# Mutating a minibinder against a C-type lysozyme inhibitor domain

The starting design was an 82-residue minibinder: GRRRRFRRALREFERTGAFSEANLRFLQRHLGRGMARRFLPALIAYYRRHKNDPSLSRMERIQLRNNYRNYRAFFLRAIRRR

Its target was a C-type lysozyme inhibitor domain-containing protein from Alphaproteobacteria: MRGFAAITVSVLAGSVSTVQADVLQIELPGAVEQVEAVYRCPDTEISATYYNAESNALAVLRFGDQTLVMTNVLAASGAKYAGGPYVWWTKGETADLYDLMKGEDAAPVSCTEVK

Predicted structure:
């Protein structure tokens, strides 16, 4: 008598994506570390995902209905990211969002990481 | 003079791993091979001391790694320019 191995094929429900987002896939050399942080700002909440690779670093900010992909740039201190008209400047557990369309002297939106 | 200002910036960088905004602009305009050869070991020593420091938050660790990568590229570029 021969035993049959019953292979239960779990239905891999193919992921059903809603039609509101695309995925960008970027191959970077070395390991990529991903870190999530949420920031409380005076009038909004900003979700940030930081991607750190050996040669590159990104910050992806989500607030309101916007998604901003930002790249790390040279800074005197902390970590500074630029994308579109915005600068996101983190120092310790604080972060400032600058809108360059408001001029060089405009105050940033000052945010604090939620623990 | 320039040499004295470089030495102050180097001492501050050795202690803090950072620059003032004015000192970074000064380096961007004036940094040559000689001083870059002094900043690079200071950067490496600072990173080595702090990369496993348990008192750093996860965000501070990201900031340390980003600064190391960016400054290393900056100083090596100044050392290697024709």
């Amino acid at each position: 008598m021969r035993g049959f191995a019953a292979i239960t094929v779990s239905v891999l429900a193919g992921s059903v994506s809603t039609v509101q987002a695309d995925v960008l896939q970027i191959e970077l050399p070395g390991a990529v570390e991903q870190v999530e942080a949420v920031y409380r700002c005076p009038d909004t909440e900003i979700s940030a995902t930081y991607y750190n690779a050996e040669s590159n670093a990104l910050a992806v900010l989500r607030f309101g209905d916007q998604t901003l992909v930002m790249t790390n740039v040279l800074a005197a201190s902390g970590a500074k990211y630029a994308g579109g008209p915005y600068v996101w400047w983190t120092k310790g557990e604080t972060a400032d969002l600058y809108d360059l369309m408001k001029g060089e002297d405009a105050a940033p939106v000052s945010c604090t990481e939620v623990k | 003079g320039r040499r004295r200002r470089f030495r102050r910036a180097l001492r501050e960088f050795e202690r803090t791993g950072a620059f003032s905004e004015a000192n970074l602009r000064f380096l961007q305009r004036h940094l040559g091979r000689g001083m870059a050869r002094r900043f690079l070991p200071a950067l490496i020593a600072y990173y080595r001391r702090h990369k496993n420091d348990p008192s750093l938050s996860r965000m501070e660790r990201i900031q340390l790694r980003n600064n190391y990568r960016n400054y290393r590229a900056f100083f090596l570029r100044a050392i290697r320019r024709r």

The binder's fourth helix, from Arg58 to Tyr71, lay across the target's strands and adjoining loops. Its Ala18 and Phe19, in a loop, and Glu21 and Leu24, in helix 2, met the target's Leu74–Ser77 stretch and Trp89. All structures and binding changes here were computed, not measured.

## N70H

Binder Asn70 hydrogen-bonded to target Asn72. With histidine there, the design ranked worse than the start. His70 kept the bond and added packing against target Asn72, Val73 and Leu74, so the contacts did not explain the decline.

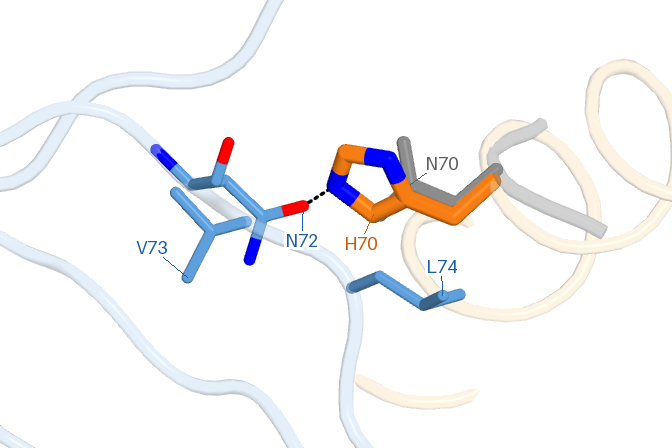
N70H, with the old side chain gray, the new one orange, and target Asn72, Val73 and Leu74 blue. Throughout, dashed lines are the polar contacts of just the one model drawn; the description keeps to bonds found in a majority of the models.

## E21L, L24A and R58Y

Binder Glu21 had touched target Trp89, Leu24 the target's Leu74–Ala76, and Arg58 target Val35. The modelled interface deteriorated. Tyr58 bonded to target Glu33, but Leu21 and Ala24 made no lasting contact, the binder shifted, and its Phe19 lost a backbone hydrogen bond to target Ala76. Helix 2 had probably helped hold the pose.

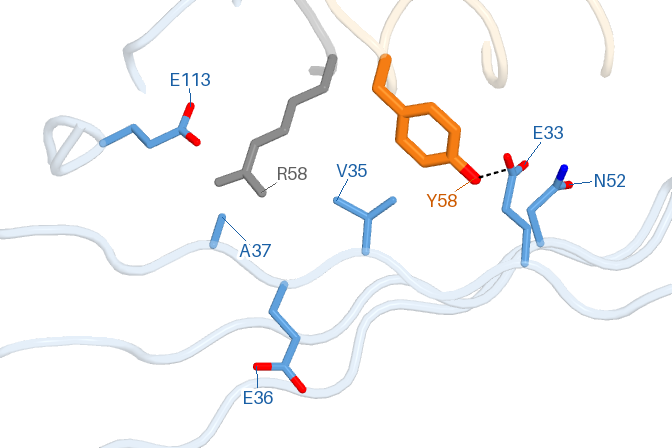
R58Y near target Glu33, Val35 and Glu113.

## N70L

Leucine replaced binder Asn70, the partner of target Asn72. Predicted affinity was essentially unchanged, and the start remained the incumbent. Leu70 rested against target Asn72, Val73 and Leu74, perhaps repaying the lost hydrogen bond with nonpolar contact.

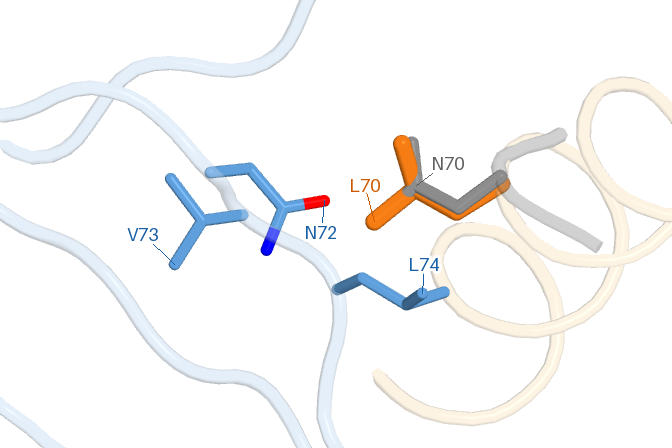
N70L beside target Asn72, Val73 and Leu74.

## Q63E

Binder Gln63 sat against target Gly78, Ala79 and Lys91, hydrogen-bonding to Thr90 and the Gly92 backbone. Glutamate was predicted to strengthen binding, and this design became the incumbent. Glu63 kept those contacts, while binder Met59 reached target Thr90. A negative charge near target Lys91, with little change in shape, was the likely benefit.

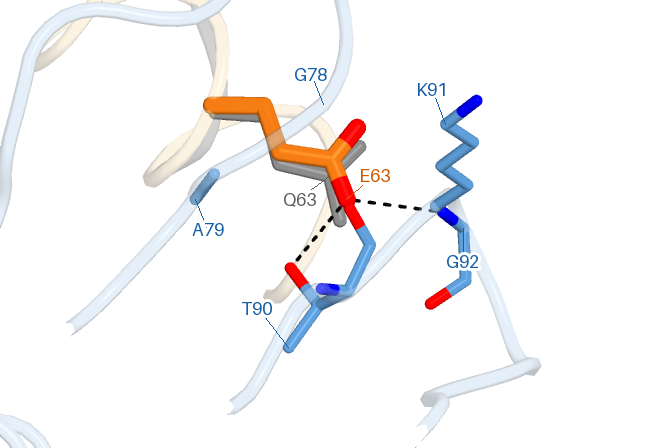
Q63E among target Gly78, Thr90, Lys91 and Gly92.

## M59S

Binder Met59 leaned on target Tyr50 and Thr90. With serine, predicted affinity decreased sharply. Ser59 bonded to target Glu113, but the packing disappeared, as did binder Glu63's bond to target Thr90. A small polar group apparently could not replace methionine's nonpolar bulk.

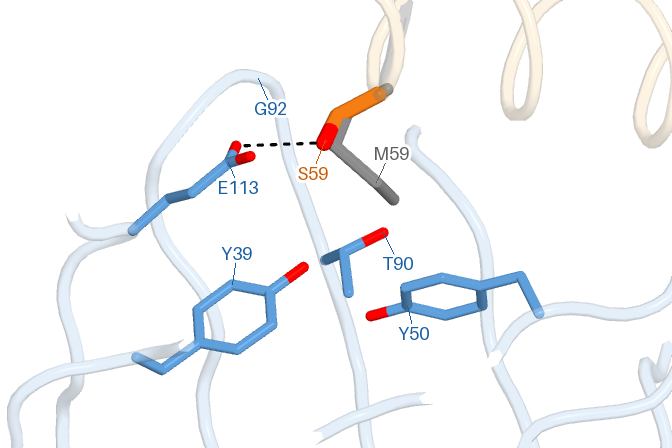
M59S with target Tyr50, Thr90 and Glu113.

## R58K, E63F and N66H

Binder Arg58 had formed a salt bridge with target Glu113, Glu63 had bonded to target Thr90 and Gly92, and Asn66 to target Tyr81. The design ranked far worse. All those links vanished, although Phe63 found target Tyr50 and His66 bonded to target Asn52. Losing the glutamate's network plausibly hurt, but no mutation was isolated.

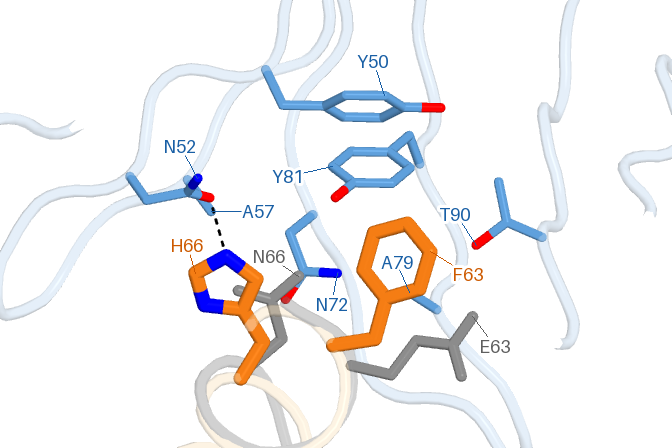
E63F and N66H with target Tyr50, Asn52, Tyr81 and Thr90.

## M59L

Leucine took the place of binder Met59, against target Tyr50 and Thr90. The design ranked about level, and methionine stayed. Leu59 touched target Ala37, Tyr50 and Glu113. Binder Glu63 lost its bond to target Thr90 here too, suggesting that serine's real cost had been the missing packing.

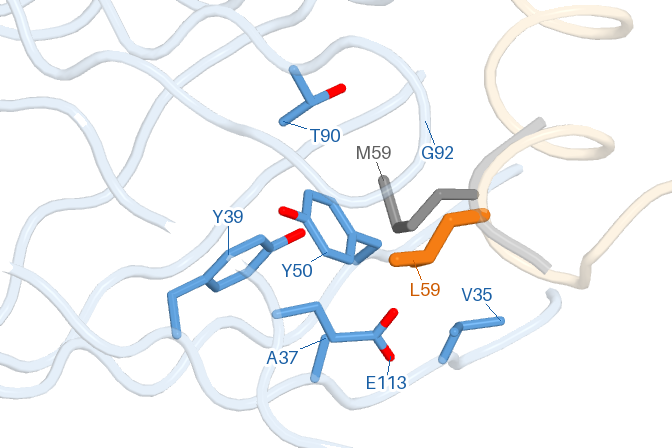
M59L near target Ala37, Tyr50 and Glu113.

## E21R, E63D and R65E

Binder Glu21 had rested on target Trp89, Glu63 had bonded to target Thr90 and Gly92, and Arg65 had paired with target Glu33. The modelled interface deteriorated badly. Arg21 brought positive charge near target Lys91, the shorter Asp63 missed Thr90, and Glu65 lost the salt bridge. Any of these could have contributed.

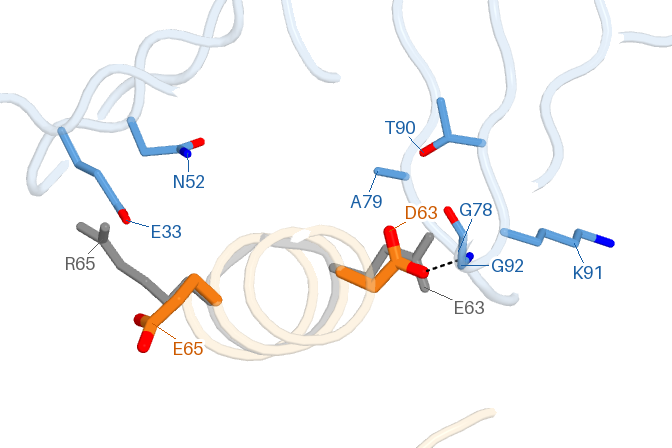
E63D and R65E with target Glu33, Thr90 and Lys91.

## E21F

Binder Glu21, beside target Trp89, became phenylalanine. This was predicted to weaken binding. Phe21 touched both Trp89 and Ala76 on the target, but binder Phe19 lost its packing against Ala76. The ring may have competed with that neighbour, or the negative charge may have mattered.

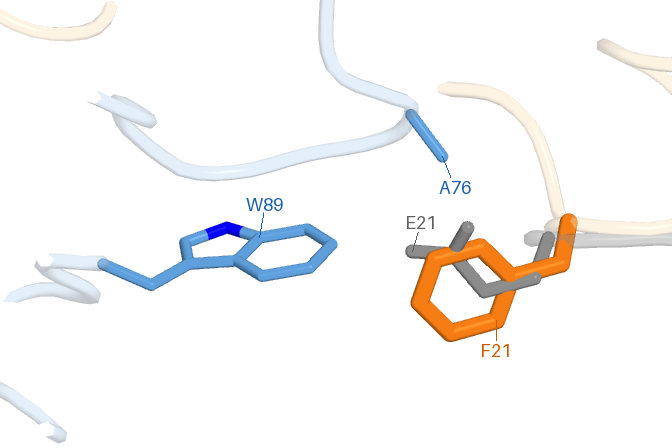
E21F beside target Ala76 and Trp89.

## N67L

Binder Asn67 hydrogen-bonded to the backbone of target Gly78. Leucine left the ranking about the same and was not kept. It traded that bond for contact with target Ser77, apparently an even exchange.

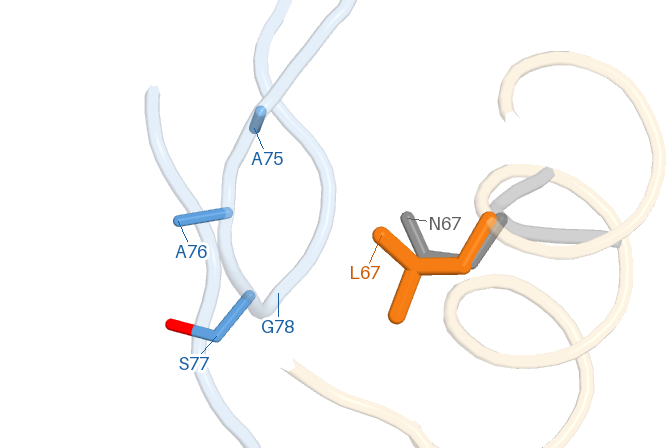
N67L alongside target Ala75 through Gly78.

## E63R, N70D and Y71W

Binder Glu63 had lain against target Lys91, Asn70 had bonded to target Asn72, and Tyr71 to the backbone of target Ala75 and Ala76. The design was far inferior by the score. Arg63 lost contact with target Lys91, possibly through charge repulsion, while Asp70 and Trp71 lost their predecessors' hydrogen bonds. The effects could not be separated.

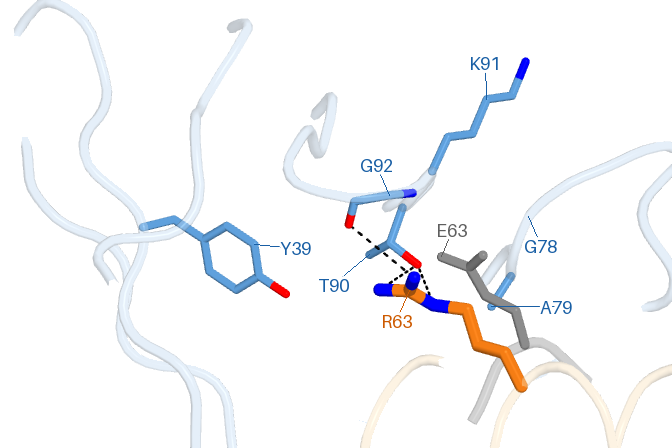
E63R near target Ala79, Thr90, Lys91 and Gly92.

## Y71F

This mutation removed the hydroxyl of binder Tyr71, a residue that touched target Leu74 and bonded to the Ala75 and Ala76 backbone. Predicted affinity increased, and Y71F joined Q63E in the incumbent. Phe71 nestled against target Leu74 and Ala76. Burying a hydroxyl means stripping away its water, and those bonds may not have covered the cost.

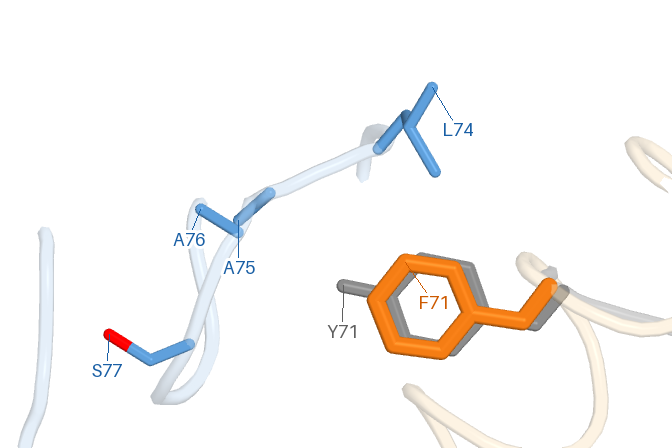
Y71F against target Leu74, Ala75 and Ala76.

## Q28F, I62S and N70Y

Binder Gln28 had grazed target Leu74, Ile62 had covered target Val35, Tyr50 and Asn52, and Asn70 had bonded to target Asn72. The design ranked far worse. The binder could not be placed reliably, so there were no trustworthy contacts to explain why.

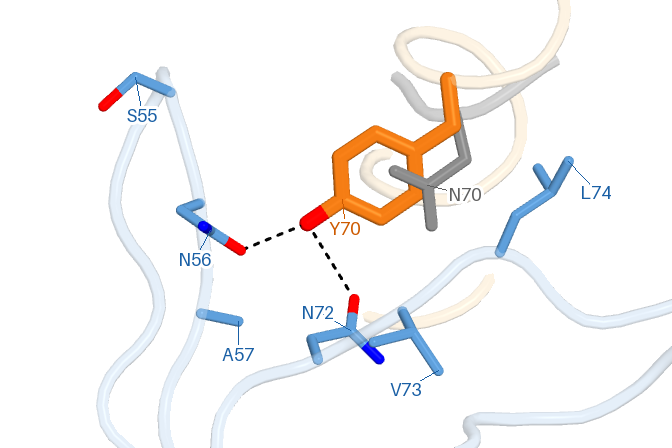
N70Y with target Asn72, Val73 and Leu74.

## R58Y, I62Y and E63N

Binder Arg58 and Ile62 had shared target Val35, while Glu63 had engaged target Thr90–Gly92. Together the mutations were predicted to weaken binding greatly. Tyr58 bonded to target Glu33, and Tyr62 to target Tyr81 and the Tyr51 backbone, but Asn63 scarcely reached the surface. The new bonds seemingly could not offset that loss.

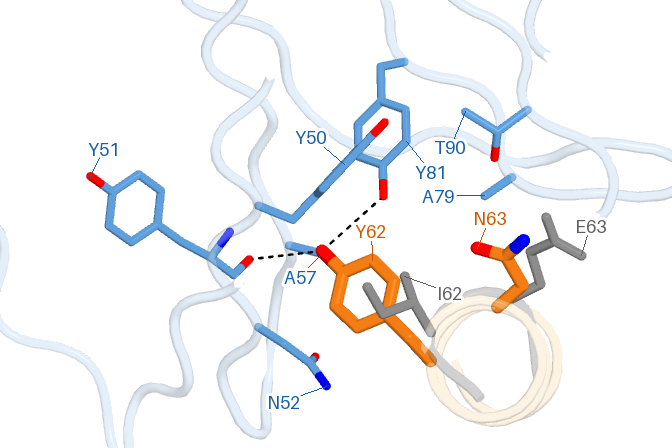
I62Y and E63N with target Tyr50, Tyr51, Tyr81 and Thr90.

## R81A

Binder Arg81, in a loop near the chain's end, had no persistent target contact. Alanine made no appreciable difference to the ranking and was not retained. It found no partner either, as expected away from the interface.

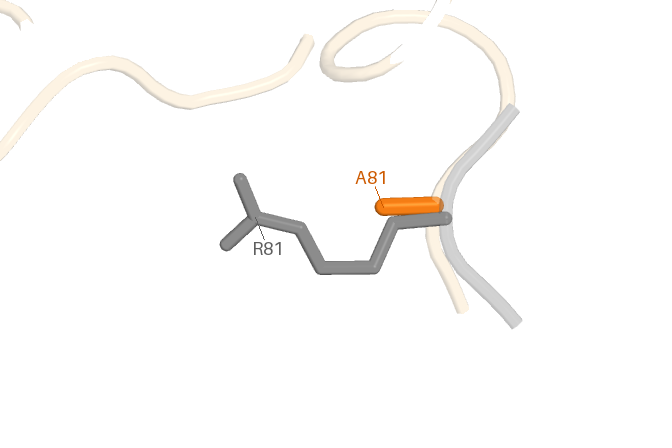
R81A, with no target residue close enough to show.

## R69H

Binder Arg69 touched target Ser55 and Asn56 and bonded to Asn72. With histidine, predicted affinity held steady, so arginine stayed. His69 lay against target Glu54 and Ser55 and bonded to the Glu54 backbone, probably a comparable arrangement.

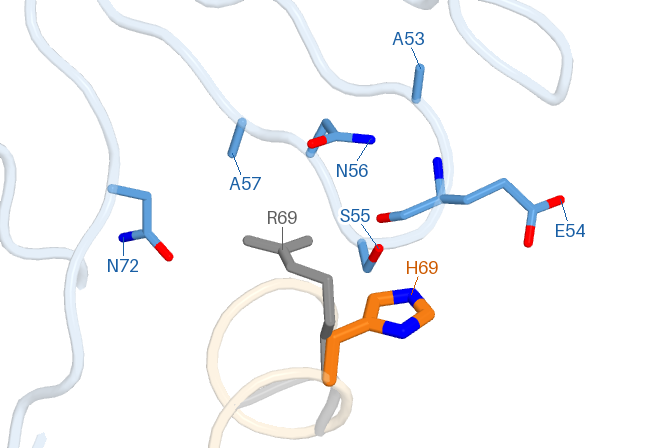
R69H near target Glu54, Ser55 and Asn72.

## E21L

Leucine replaced binder Glu21 at target Trp89, this time alone. The design was inferior by the score. Leu21 left Trp89 and only brushed target Ala76, against which binder Phe19 no longer packed. As with phenylalanine, hydrophobicity seemed a poor substitute for glutamate.

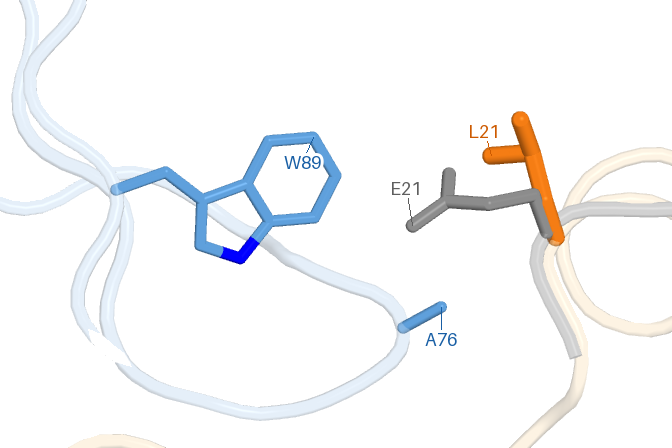
E21L with target Ala76 and Trp89.

## A18Q, S20T and N66L

Binder Ala18 had touched target Ser77, Ser20 had skimmed target Ala76, and Asn66 had met target Asn72 and bonded to Tyr81. The modelled interface improved, and all three mutations entered the incumbent. Gln18 and Thr20 kept similar contacts, while Leu66 gave up the bond and settled against target Ala57 and Asn72. Binder Glu21 gained a bond to the target's Ala76 backbone, although binder Ile62 left target Tyr50 and Asn52. Leucine's packing was a plausible cause, but was never tested alone.

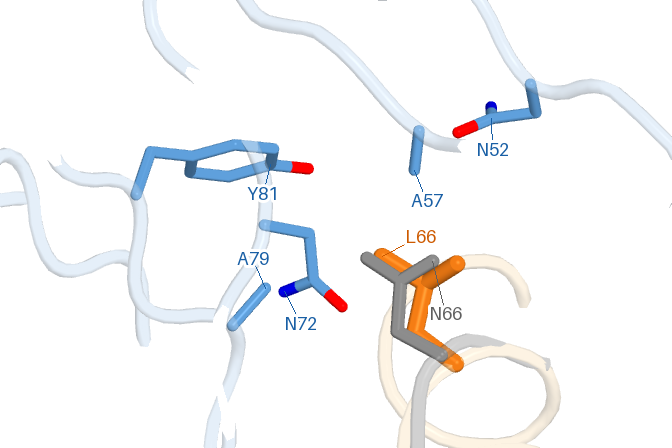
N66L among target Ala57, Asn72 and Tyr81.

## E21W

Binder Glu21 now touched target Ala76 and Trp89 and bonded to the Ala76 backbone. With tryptophan, predicted affinity decreased steeply. Trp21 kept only a glancing contact with target Ala76, suggesting that the bulky ring could reproduce neither glutamate's fit nor its bond.

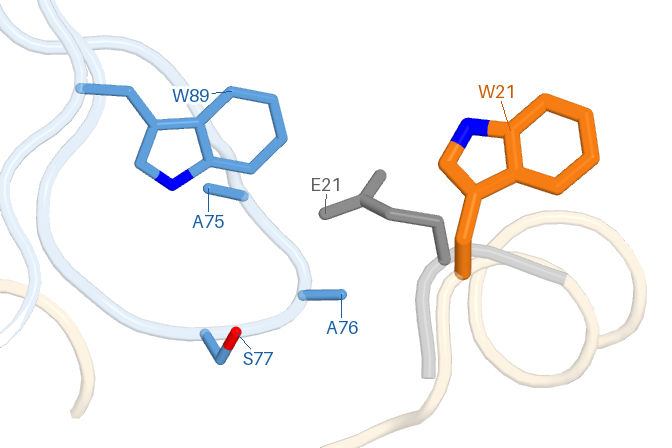
E21W near target Ala76 and Trp89.

## What the predictions favored

The best design carried A18Q, S20T, Q63E, N66L and Y71F, and ranked far better than the start, with a confidently predicted interface: GRRRRFRRALREFERTGQFTEANLRFLQRHLGRGMARRFLPALIAYYRRHKNDPSLSRMERIELRLNYRNFRAFFLRAIRRR

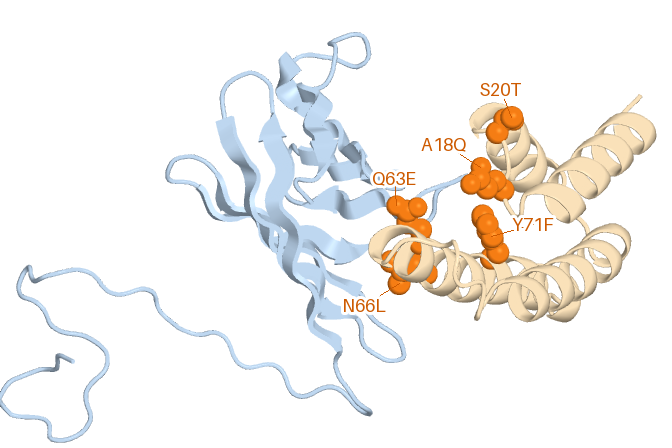
The final complex, with the target pale blue, the binder pale orange and the mutated side chains as orange spheres.

The predictions favored glutamate at binder position 63, bonding to the target's Thr90–Gly92 segment, and at 21, between target Ala76 and Trp89. They also favored nonpolar side chains along helix 4: methionine or leucine at 59 against target Tyr50, phenylalanine at 71 against target Leu74 and Ala76, and possibly leucine at 66. Binder Phe19 and Leu24 held that same target loop, while Arg58 and Ile62 covered target Val35. Binder positions 67, 69 and 81 tolerated the substitutions tried, and 70 accepted leucine but fared worse with histidine.

The clearest things to avoid were serine at binder position 59 and large hydrophobic residues at 21. Every design that replaced Glu63 also ranked far worse, though always with other mutations present.